# Nanobody substitutions against a helix-turn-helix transcriptional regulator

The target is a helix-turn-helix transcriptional regulator from Candidatus Bathyarchaeota archaeon, possibly a single domain of the protein.

Target sequence: MEENLKKEIVQHITKNLLDIQILRIINKQPTWGYQIKKQIEAMSGLKIRHGALYPLLQKLENKGLITSQKQQQGKRTRKMYTLTEKEKNT

Starting nanobody (VHH), numbered sequentially along the chain: QVQLQESGGGLVQAGGSLRLSCVASGRDFSDYYMVWFRQAPGKERKFVAAIHEGETDYAESVKGRFTISRDNAKNTVHLQMNSLKPEDTAVYYCHSIDPDSEEQYWGKGTQVTVSS

A model of the two together, with the target as the first chain:
């Protein structure tokens, strides 16, 4: 009972801070969605579902806080995220 | 050119089992996220299970009853559904995401109906 409740509380807090954590990661260096997921999970110890992460990235891009660009690295294509000039000036 | 094709849906009594398959064609999907979603009538599409590089994840409502697996040699993902409930009635969709490029693909869905 206490363990299940504790887990629910930690998940709620992590979800509410997720936007900030994404922006902080991208601010340090350009990165792609899979790497963002791995870094947040390593920091929080909680698993982030694909259905939670990618809509948040789209929401942040639609708000003009991040932008994405496909980068060719050999034969591999990655969707790389960076902060927009709007977010950098705020 | 890339296609996802689901199969294995049908009508089953509560407590029964079904095994869904999703066959990918057009390229090698071994590195992709493979995800099952479901959509009940009048409801939004909801996450069921995902697999990537042997790592699995499940919605709480299906843990212990459903098992996702993949056969990379056949470019196929399976969803073994046990102890089915009427609440599991939905169209089940196969979904694929390239973790690098974020290219996404959807299957057309397969109906699962669980009668009480």
């Amino acid at each position: 009972m206490e363990e299940n409740l504790k887990k629910e509380i930690v998940q709620h807090i992590t979800k509410n801070l997720l936007d900030i954590q994404i922006l902080r990661i991208i601010n340090k260096q350009p990165t792609w969605g899979y790497q963002i997921k791995k870094q947040i999970e390593a920091m929080s110890g909680l698993k982030i579902r694909h259905g939670a992460l990618y809509p948040l990235l789209q929401k942040l891009e639609n708000k003009g806080l991040i932008t994405s660009q496909k980068q060719q690295q050999g034969k591999r294509t990655r969707k790389m995220y960076t902060l927009t000039e709007k977010e950098k000036n705020t | 050119q890339v296609q996802l094709q689901e199969s294995g849906g049908g009508l089953v009594q509560a407590g029964g089992s079904l095994r869904l398959s999703c066959v990918a064609s057009g390229r090698d999907f071994s590195d992709y996220y493979m995800v099952w979603f479901r959509q009940a009538p009048g409801k939004e599409r909801k996450f069921v299970a995902a697999i990537h590089e042997g790592e699995t994840d499940y919605a709480e409502s299906v843990k212990g009853r459903f098992t996702i697996s993949r056969d990379n040699a056949k470019n196929t993902v399976h969803l073994q559904m046990n102890s089915l409930k009427p609440e599991d009635t939905a169209v089940y969709y196969c979904h694929s995401i390239d973790p690098d490029s974020e290219e996404q693909y959807w299957g057309k869905g397969t109906q699962v109906t669980v009668s009480s």

All structures and outcomes here come from computed predictions, with no affinity measured.

Design 1. The binder takes proline in place of Ser101, a CDR3 residue that lies against target Thr77 and hydrogen-bonds to it backbone to backbone. Predicted binding is much weaker, and the starting nanobody remains the working design. No reliable complex emerges. Proline has no amide hydrogen and restricts the backbone, so it probably disrupts the pairing with this target strand.

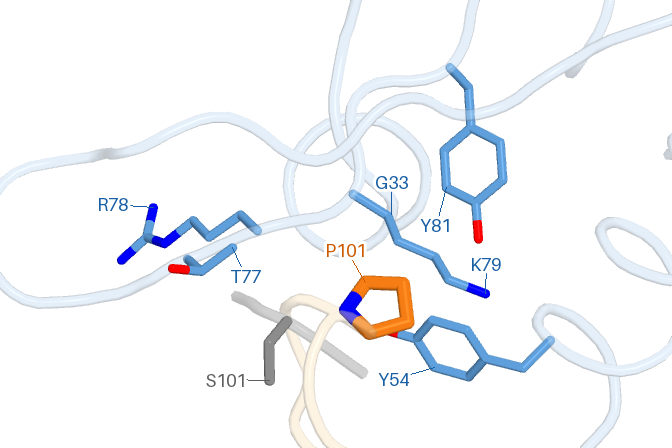
Proline in place of binder Ser101 near target Thr77, Arg78 and Lys79, with the old side chain gray, the new one orange and target residues blue. Each close-up shows one of several predicted models, with close polar atoms joined by dashes; only those that persist from model to model count as bonds in the text.

Design 2. Alanine goes in place of Glu103 in CDR3, where the glutamate only grazes target Lys70. The predicted effect is negative, so the substitution is dropped. The binder has no dependable placement on the target. Even a loose contact may matter if it puts a negative charge near the lysine.

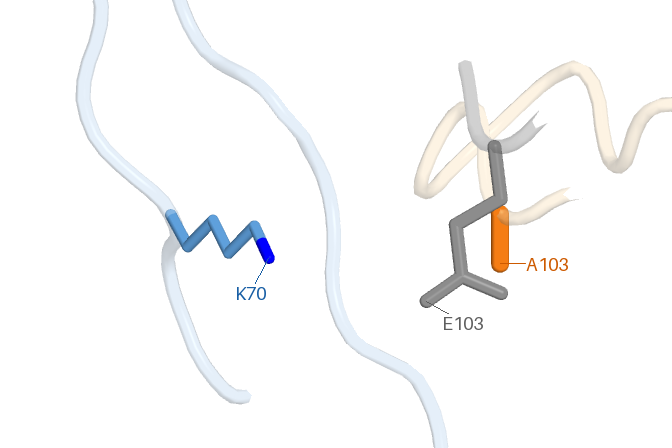
Alanine in place of binder Glu103, with target Lys70.

Design 3. This design has isoleucine in place of Ala50, a CDR2 residue in marginal contact with target His50. The predicted effect is strongly negative, and alanine stays. The complex cannot be modelled with confidence. A bulky, branched side chain may crowd the histidine or the neighboring binder residues.

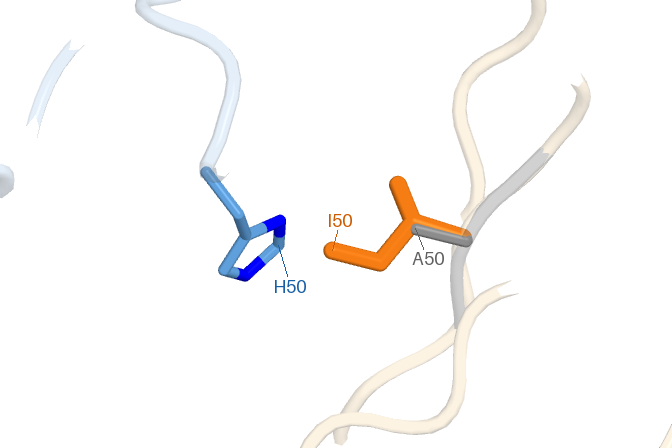
Isoleucine in place of binder Ala50, overlaid on the earlier design's pose, with target His50.

Design 4. Aspartate is tried in place of Glu103, the CDR3 residue at the fringe of target Lys70. Predicted binding is stronger, and this becomes the working design. Asp103 forms a salt bridge with Lys70. It keeps the charge that alanine removed, and its shorter, less flexible side chain seems to present that charge better.

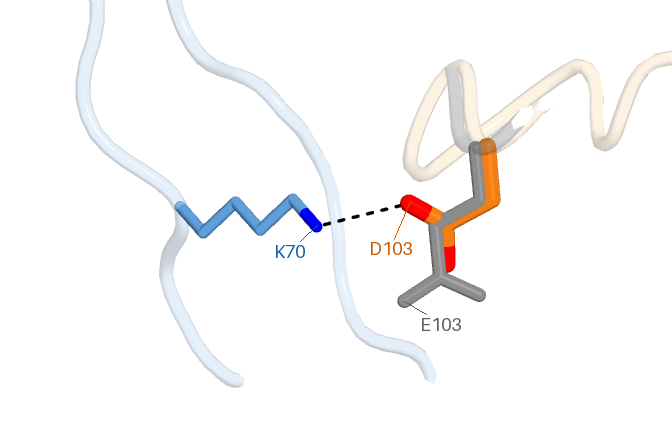
Aspartate in place of binder Glu103, with target Lys70.

Design 5. Next comes aspartate in place of Glu102 in CDR3. The glutamate rests against target Tyr54, Lys79 and Tyr81, with a salt bridge to Lys79 and a hydrogen bond to Tyr81. The predicted effect is negative, and the working design keeps Glu102. No trustworthy arrangement of the complex is found. With the rest of the binder as it stands, the shorter side chain may be poorly positioned for these partners.

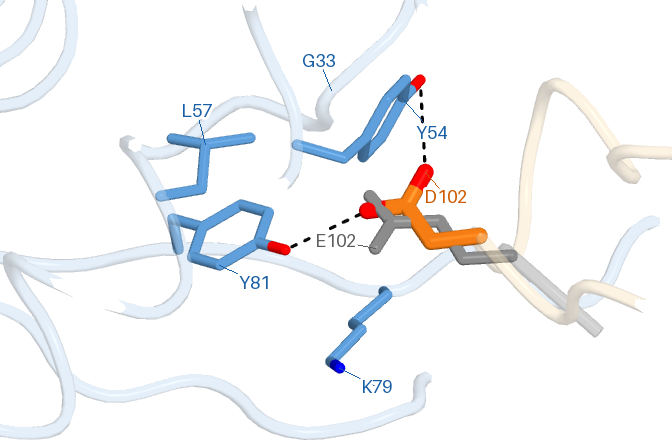
Aspartate in place of binder Glu102, with target Tyr54, Lys79 and Tyr81.

Design 6. CDR3 receives tyrosine in place of Asp98, which has no consistent contact with the target. Predicted binding is far weaker, and the substitution is discarded. The binder's placement becomes uncertain, and no direct contact explains why. The aspartate may support the loop's shape or add useful negative charge near a basic surface.

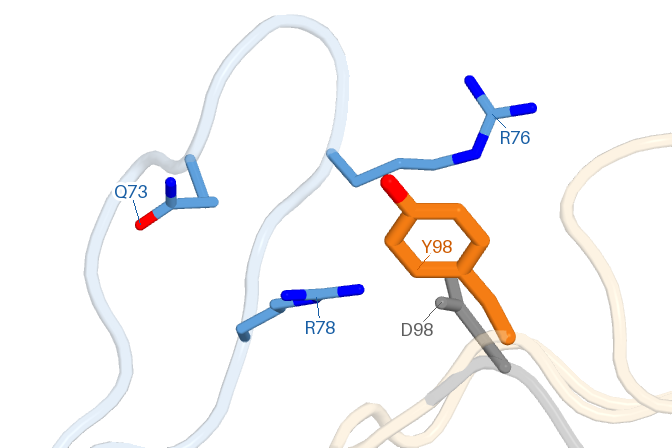
Tyrosine in place of binder Asp98, with target Gln73, Arg76 and Arg78.

Design 7. Phenylalanine stands in place of His52, a CDR2 residue that leans on target Tyr34. Predicted binding is essentially unchanged, so the working design retains histidine. Phe52 meets the same tyrosine, which suggests that either ring can supply this contact in the present setting.

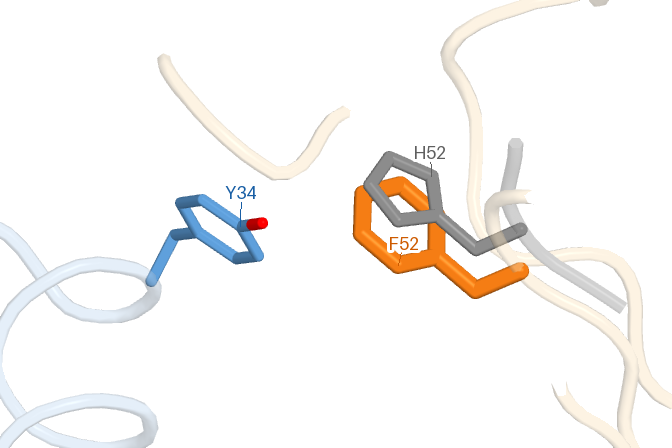
Phenylalanine in place of binder His52, with target Tyr34.

Design 8. In CDR1, glutamate goes in place of Tyr33, which in the working design sits against target Tyr34 and Lys37. The predicted effect is positive, and Glu33 is carried forward. It lies against target Arg49 and His50 and hydrogen-bonds to the backbone of target His50 and Gly51. Binder His52 now reaches target His50, while binder Glu53 contacts target Tyr34 and forms a salt bridge with target Lys38. Binder Tyr58 loses its backbone hydrogen bond to Arg49, and binder Ile97 leaves His50. The likely advantage is a carboxylate that accepts hydrogen bonds from backbone amides beside a positively charged arginine.

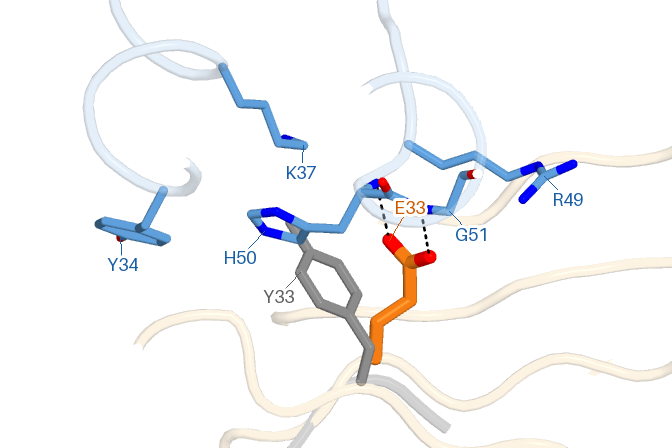
Glutamate in place of binder Tyr33, with target Tyr34, Lys37, Arg49, His50 and Gly51.

Design 9. The substitution is tyrosine in place of His52, which now touches target His50 as well as Tyr34. Predicted binding is weaker, and histidine is kept. Tyr52 contacts only Tyr34. Its binder neighbor Glu53 loses its hydrogen bond and packing with Tyr34, along with its salt bridge to target Lys38. The longer, hydroxyl-bearing ring may displace this part of CDR2, although phenylalanine was tested before Glu33 arrived and is not a direct comparison.

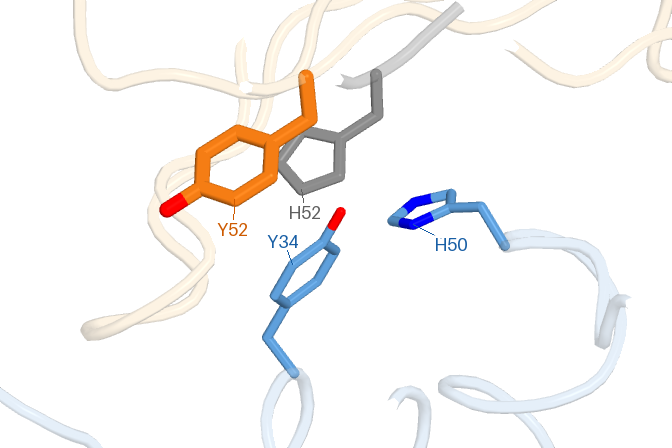
Tyrosine in place of binder His52, with target Tyr34 and His50.

Design 10. Here the binder has glutamine in place of Glu33, which contacts target Arg49 and His50 and bonds to the backbone of His50 and Gly51. The predicted effect is negative, so Glu33 stays. Gln33 still touches and hydrogen-bonds to His50 but misses Arg49 and Gly51. Binder Glu53 lets go of target Tyr34 and Lys38, and binder Pro99 of target His50. Since glutamine is about the same size as glutamate, the missing carboxylate is the probable cause.

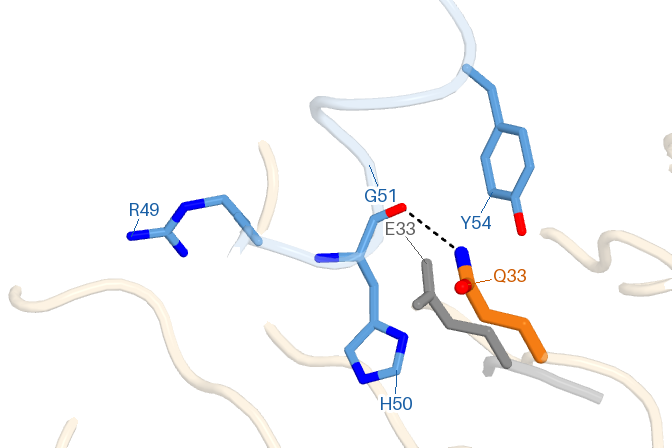
Glutamine in place of binder Glu33, with target Arg49, His50, Gly51 and Tyr54.

Design 11. Asparagine is put in place of Glu102, still the partner of target Tyr54, Lys79 and Tyr81. The predicted effect is neutral, and the substitution is not adopted. Asn102 keeps the packing with Tyr54 and Lys79 and the hydrogen bond to Tyr81, without the salt bridge. Binder Asp31 gains a salt bridge to target Arg76, and binder Asp100 meets target Trp32 while losing its salt bridge to target Arg78. Binder Ile97 and Pro99 lose contacts with Tyr54. These shifts may offset one another, and a charge at position 102 appears dispensable here.

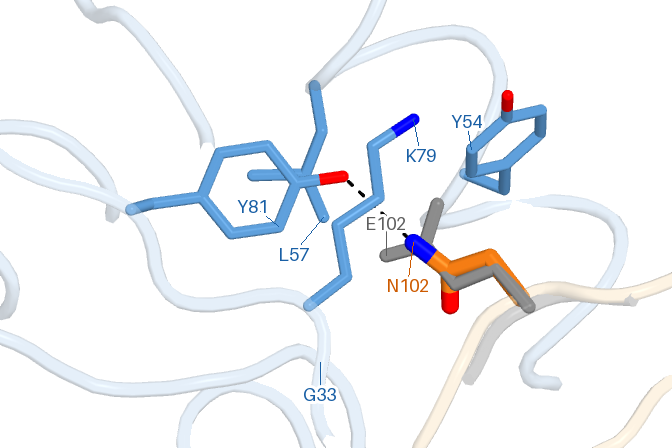
Asparagine in place of binder Glu102, with target Tyr54, Lys79 and Tyr81.

Design 12. This design carries serine in place of Glu33, the CDR1 contact for target Arg49, His50 and Gly51. Predicted binding is much weaker, leaving the working design as it is. Ser33 touches and hydrogen-bonds to His50 alone. Binder Glu53 separates from target Tyr34, and binder Pro99 loses His50 and its backbone hydrogen bond to target Tyr54. A new salt bridge from binder Asp31 to target Arg76 does not compensate. Serine lacks both the charge and the reach of glutamate, which may be why it costs more than glutamine.

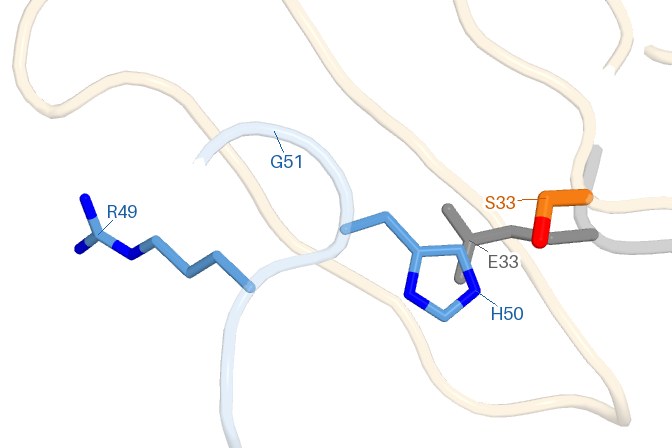
Serine in place of binder Glu33, with target Arg49, His50 and Gly51.

Design 13. Glutamine goes in place of Asp98, which now just brushes target Tyr54. The predicted effect is negative, and aspartate is retained. Gln98 makes no lasting target contact. In CDR2, binder Glu53 loses target Tyr34 and Lys38, although binder Asp57 gains contact with target Arg49 and binder Glu55 no longer sits near the like charge of target Glu41. As with tyrosine, the cost seems indirect, perhaps arising from loop shape or overall charge.

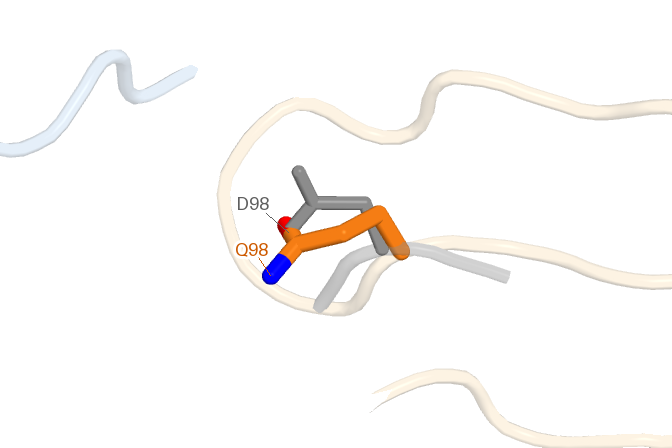
Glutamine in place of binder Asp98, with no target residue close enough to draw.

Design 14. The binder takes glycine in place of Asp103, the salt-bridge partner of target Lys70. The predicted effect is strongly negative, and Asp103 stays. No convincing complex is obtained. Glycine removes the charge, as alanine did, and may also make CDR3 too flexible.

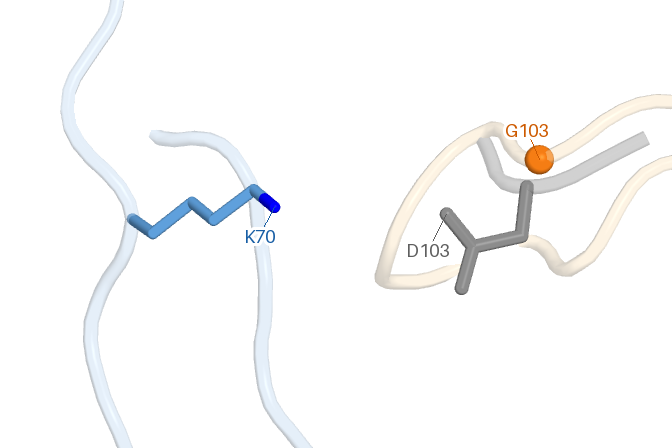
Glycine in place of binder Asp103, with target Lys70.

Design 15. Aspartate is tried again in place of Glu102, which contacts target Tyr54, Lys79 and Tyr81, this time with Glu33 in the binder. Predicted binding is stronger, and this becomes the working design. Asp102 hydrogen-bonds to target His50 and Tyr81 and lies against Tyr54 and Lys79, though without a salt bridge. Binder Glu33 gains a salt bridge to target Arg49, binder Ile97 returns to His50, and binder Gln104 reaches Tyr54. Binder His52 loses His50, binder Pro99 its backbone bond to Tyr54, and binder Asp100 its salt bridge to target Arg78. Only position 33 differs from design 5, so Glu33 probably seats the binder in a way that suits the shorter side chain.

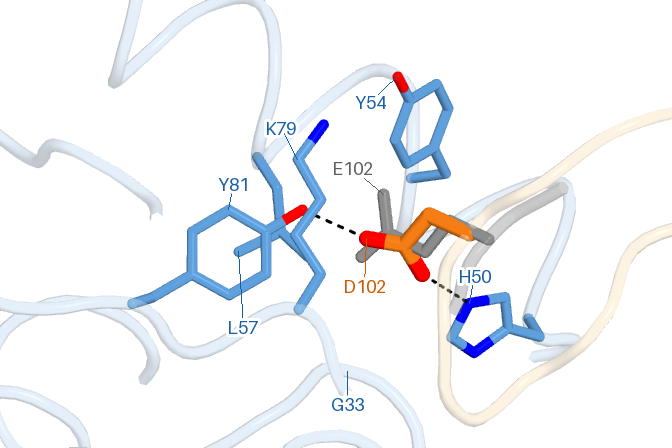
Aspartate in place of binder Glu102, with target His50, Tyr54, Lys79 and Tyr81.

Design 16. Threonine goes in place of Asp102, which bonds to target His50 and Tyr81 and touches Tyr54 and Lys79. Predicted binding is far weaker, and aspartate is kept. The complex has no reliable model. Charge alone is an unlikely explanation, given that asparagine was tolerated. Threonine branches next to the backbone, and its hydroxyl may not reach the partners that a carboxylate or amide can.

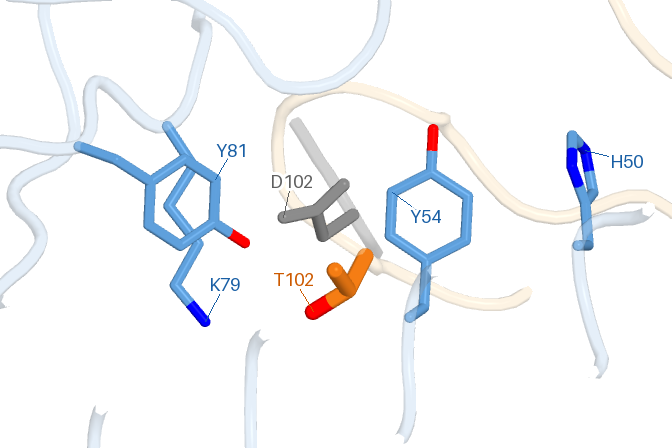
Threonine in place of binder Asp102, with target His50, Tyr54, Lys79 and Tyr81.

The best design overall is design 15, with glutamate in place of Tyr33, aspartate in place of Glu102 and aspartate in place of Glu103. Its predicted binding is much stronger than that of the starting nanobody, and its modelled interface is moderately confident.

Final sequence: QVQLQESGGGLVQAGGSLRLSCVASGRDFSDYEMVWFRQAPGKERKFVAAIHEGETDYAESVKGRFTISRDNAKNTVHLQMNSLKPEDTAVYYCHSIDPDSDDQYWGKGTQVTVSS

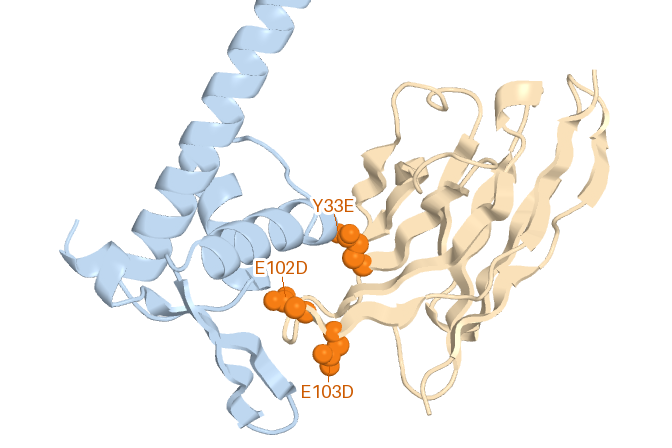
The whole final complex, with the target pale blue, the binder pale orange and the side chains that differ from the start shown as orange spheres.

The predictions favor a binder that brings well-placed acidic side chains to this basic, aromatic surface. Binder position 33 does best with glutamate, which engages target Arg49 and the backbone of His50 and Gly51. Position 103 favors aspartate opposite target Lys70. Position 102 favors an unbranched hydrogen-bond acceptor near target Tyr81, with aspartate preferred only once Glu33 is present.

The modelled interface also rests on binder Asp100 and Ser101, which pair their backbones with target Lys79 and Thr77, while Asp100 bonds to target Trp32 and Arg76. Binder His52, Glu53 and Pro99 gather around target Tyr34, and binder Ile97 and Gln104 meet target Tyr54. Binder Phe47 lies against target Arg49, and binder Glu55 pairs with target Lys47. Of these supporting positions, only 52 and 101 were varied.

The predictions argue against proline at binder position 101, isoleucine at 50, tyrosine at 52, threonine at 102 and loss of the negative charge at 33 or 103. They also favor keeping Asp98, even though it makes little contact with the target.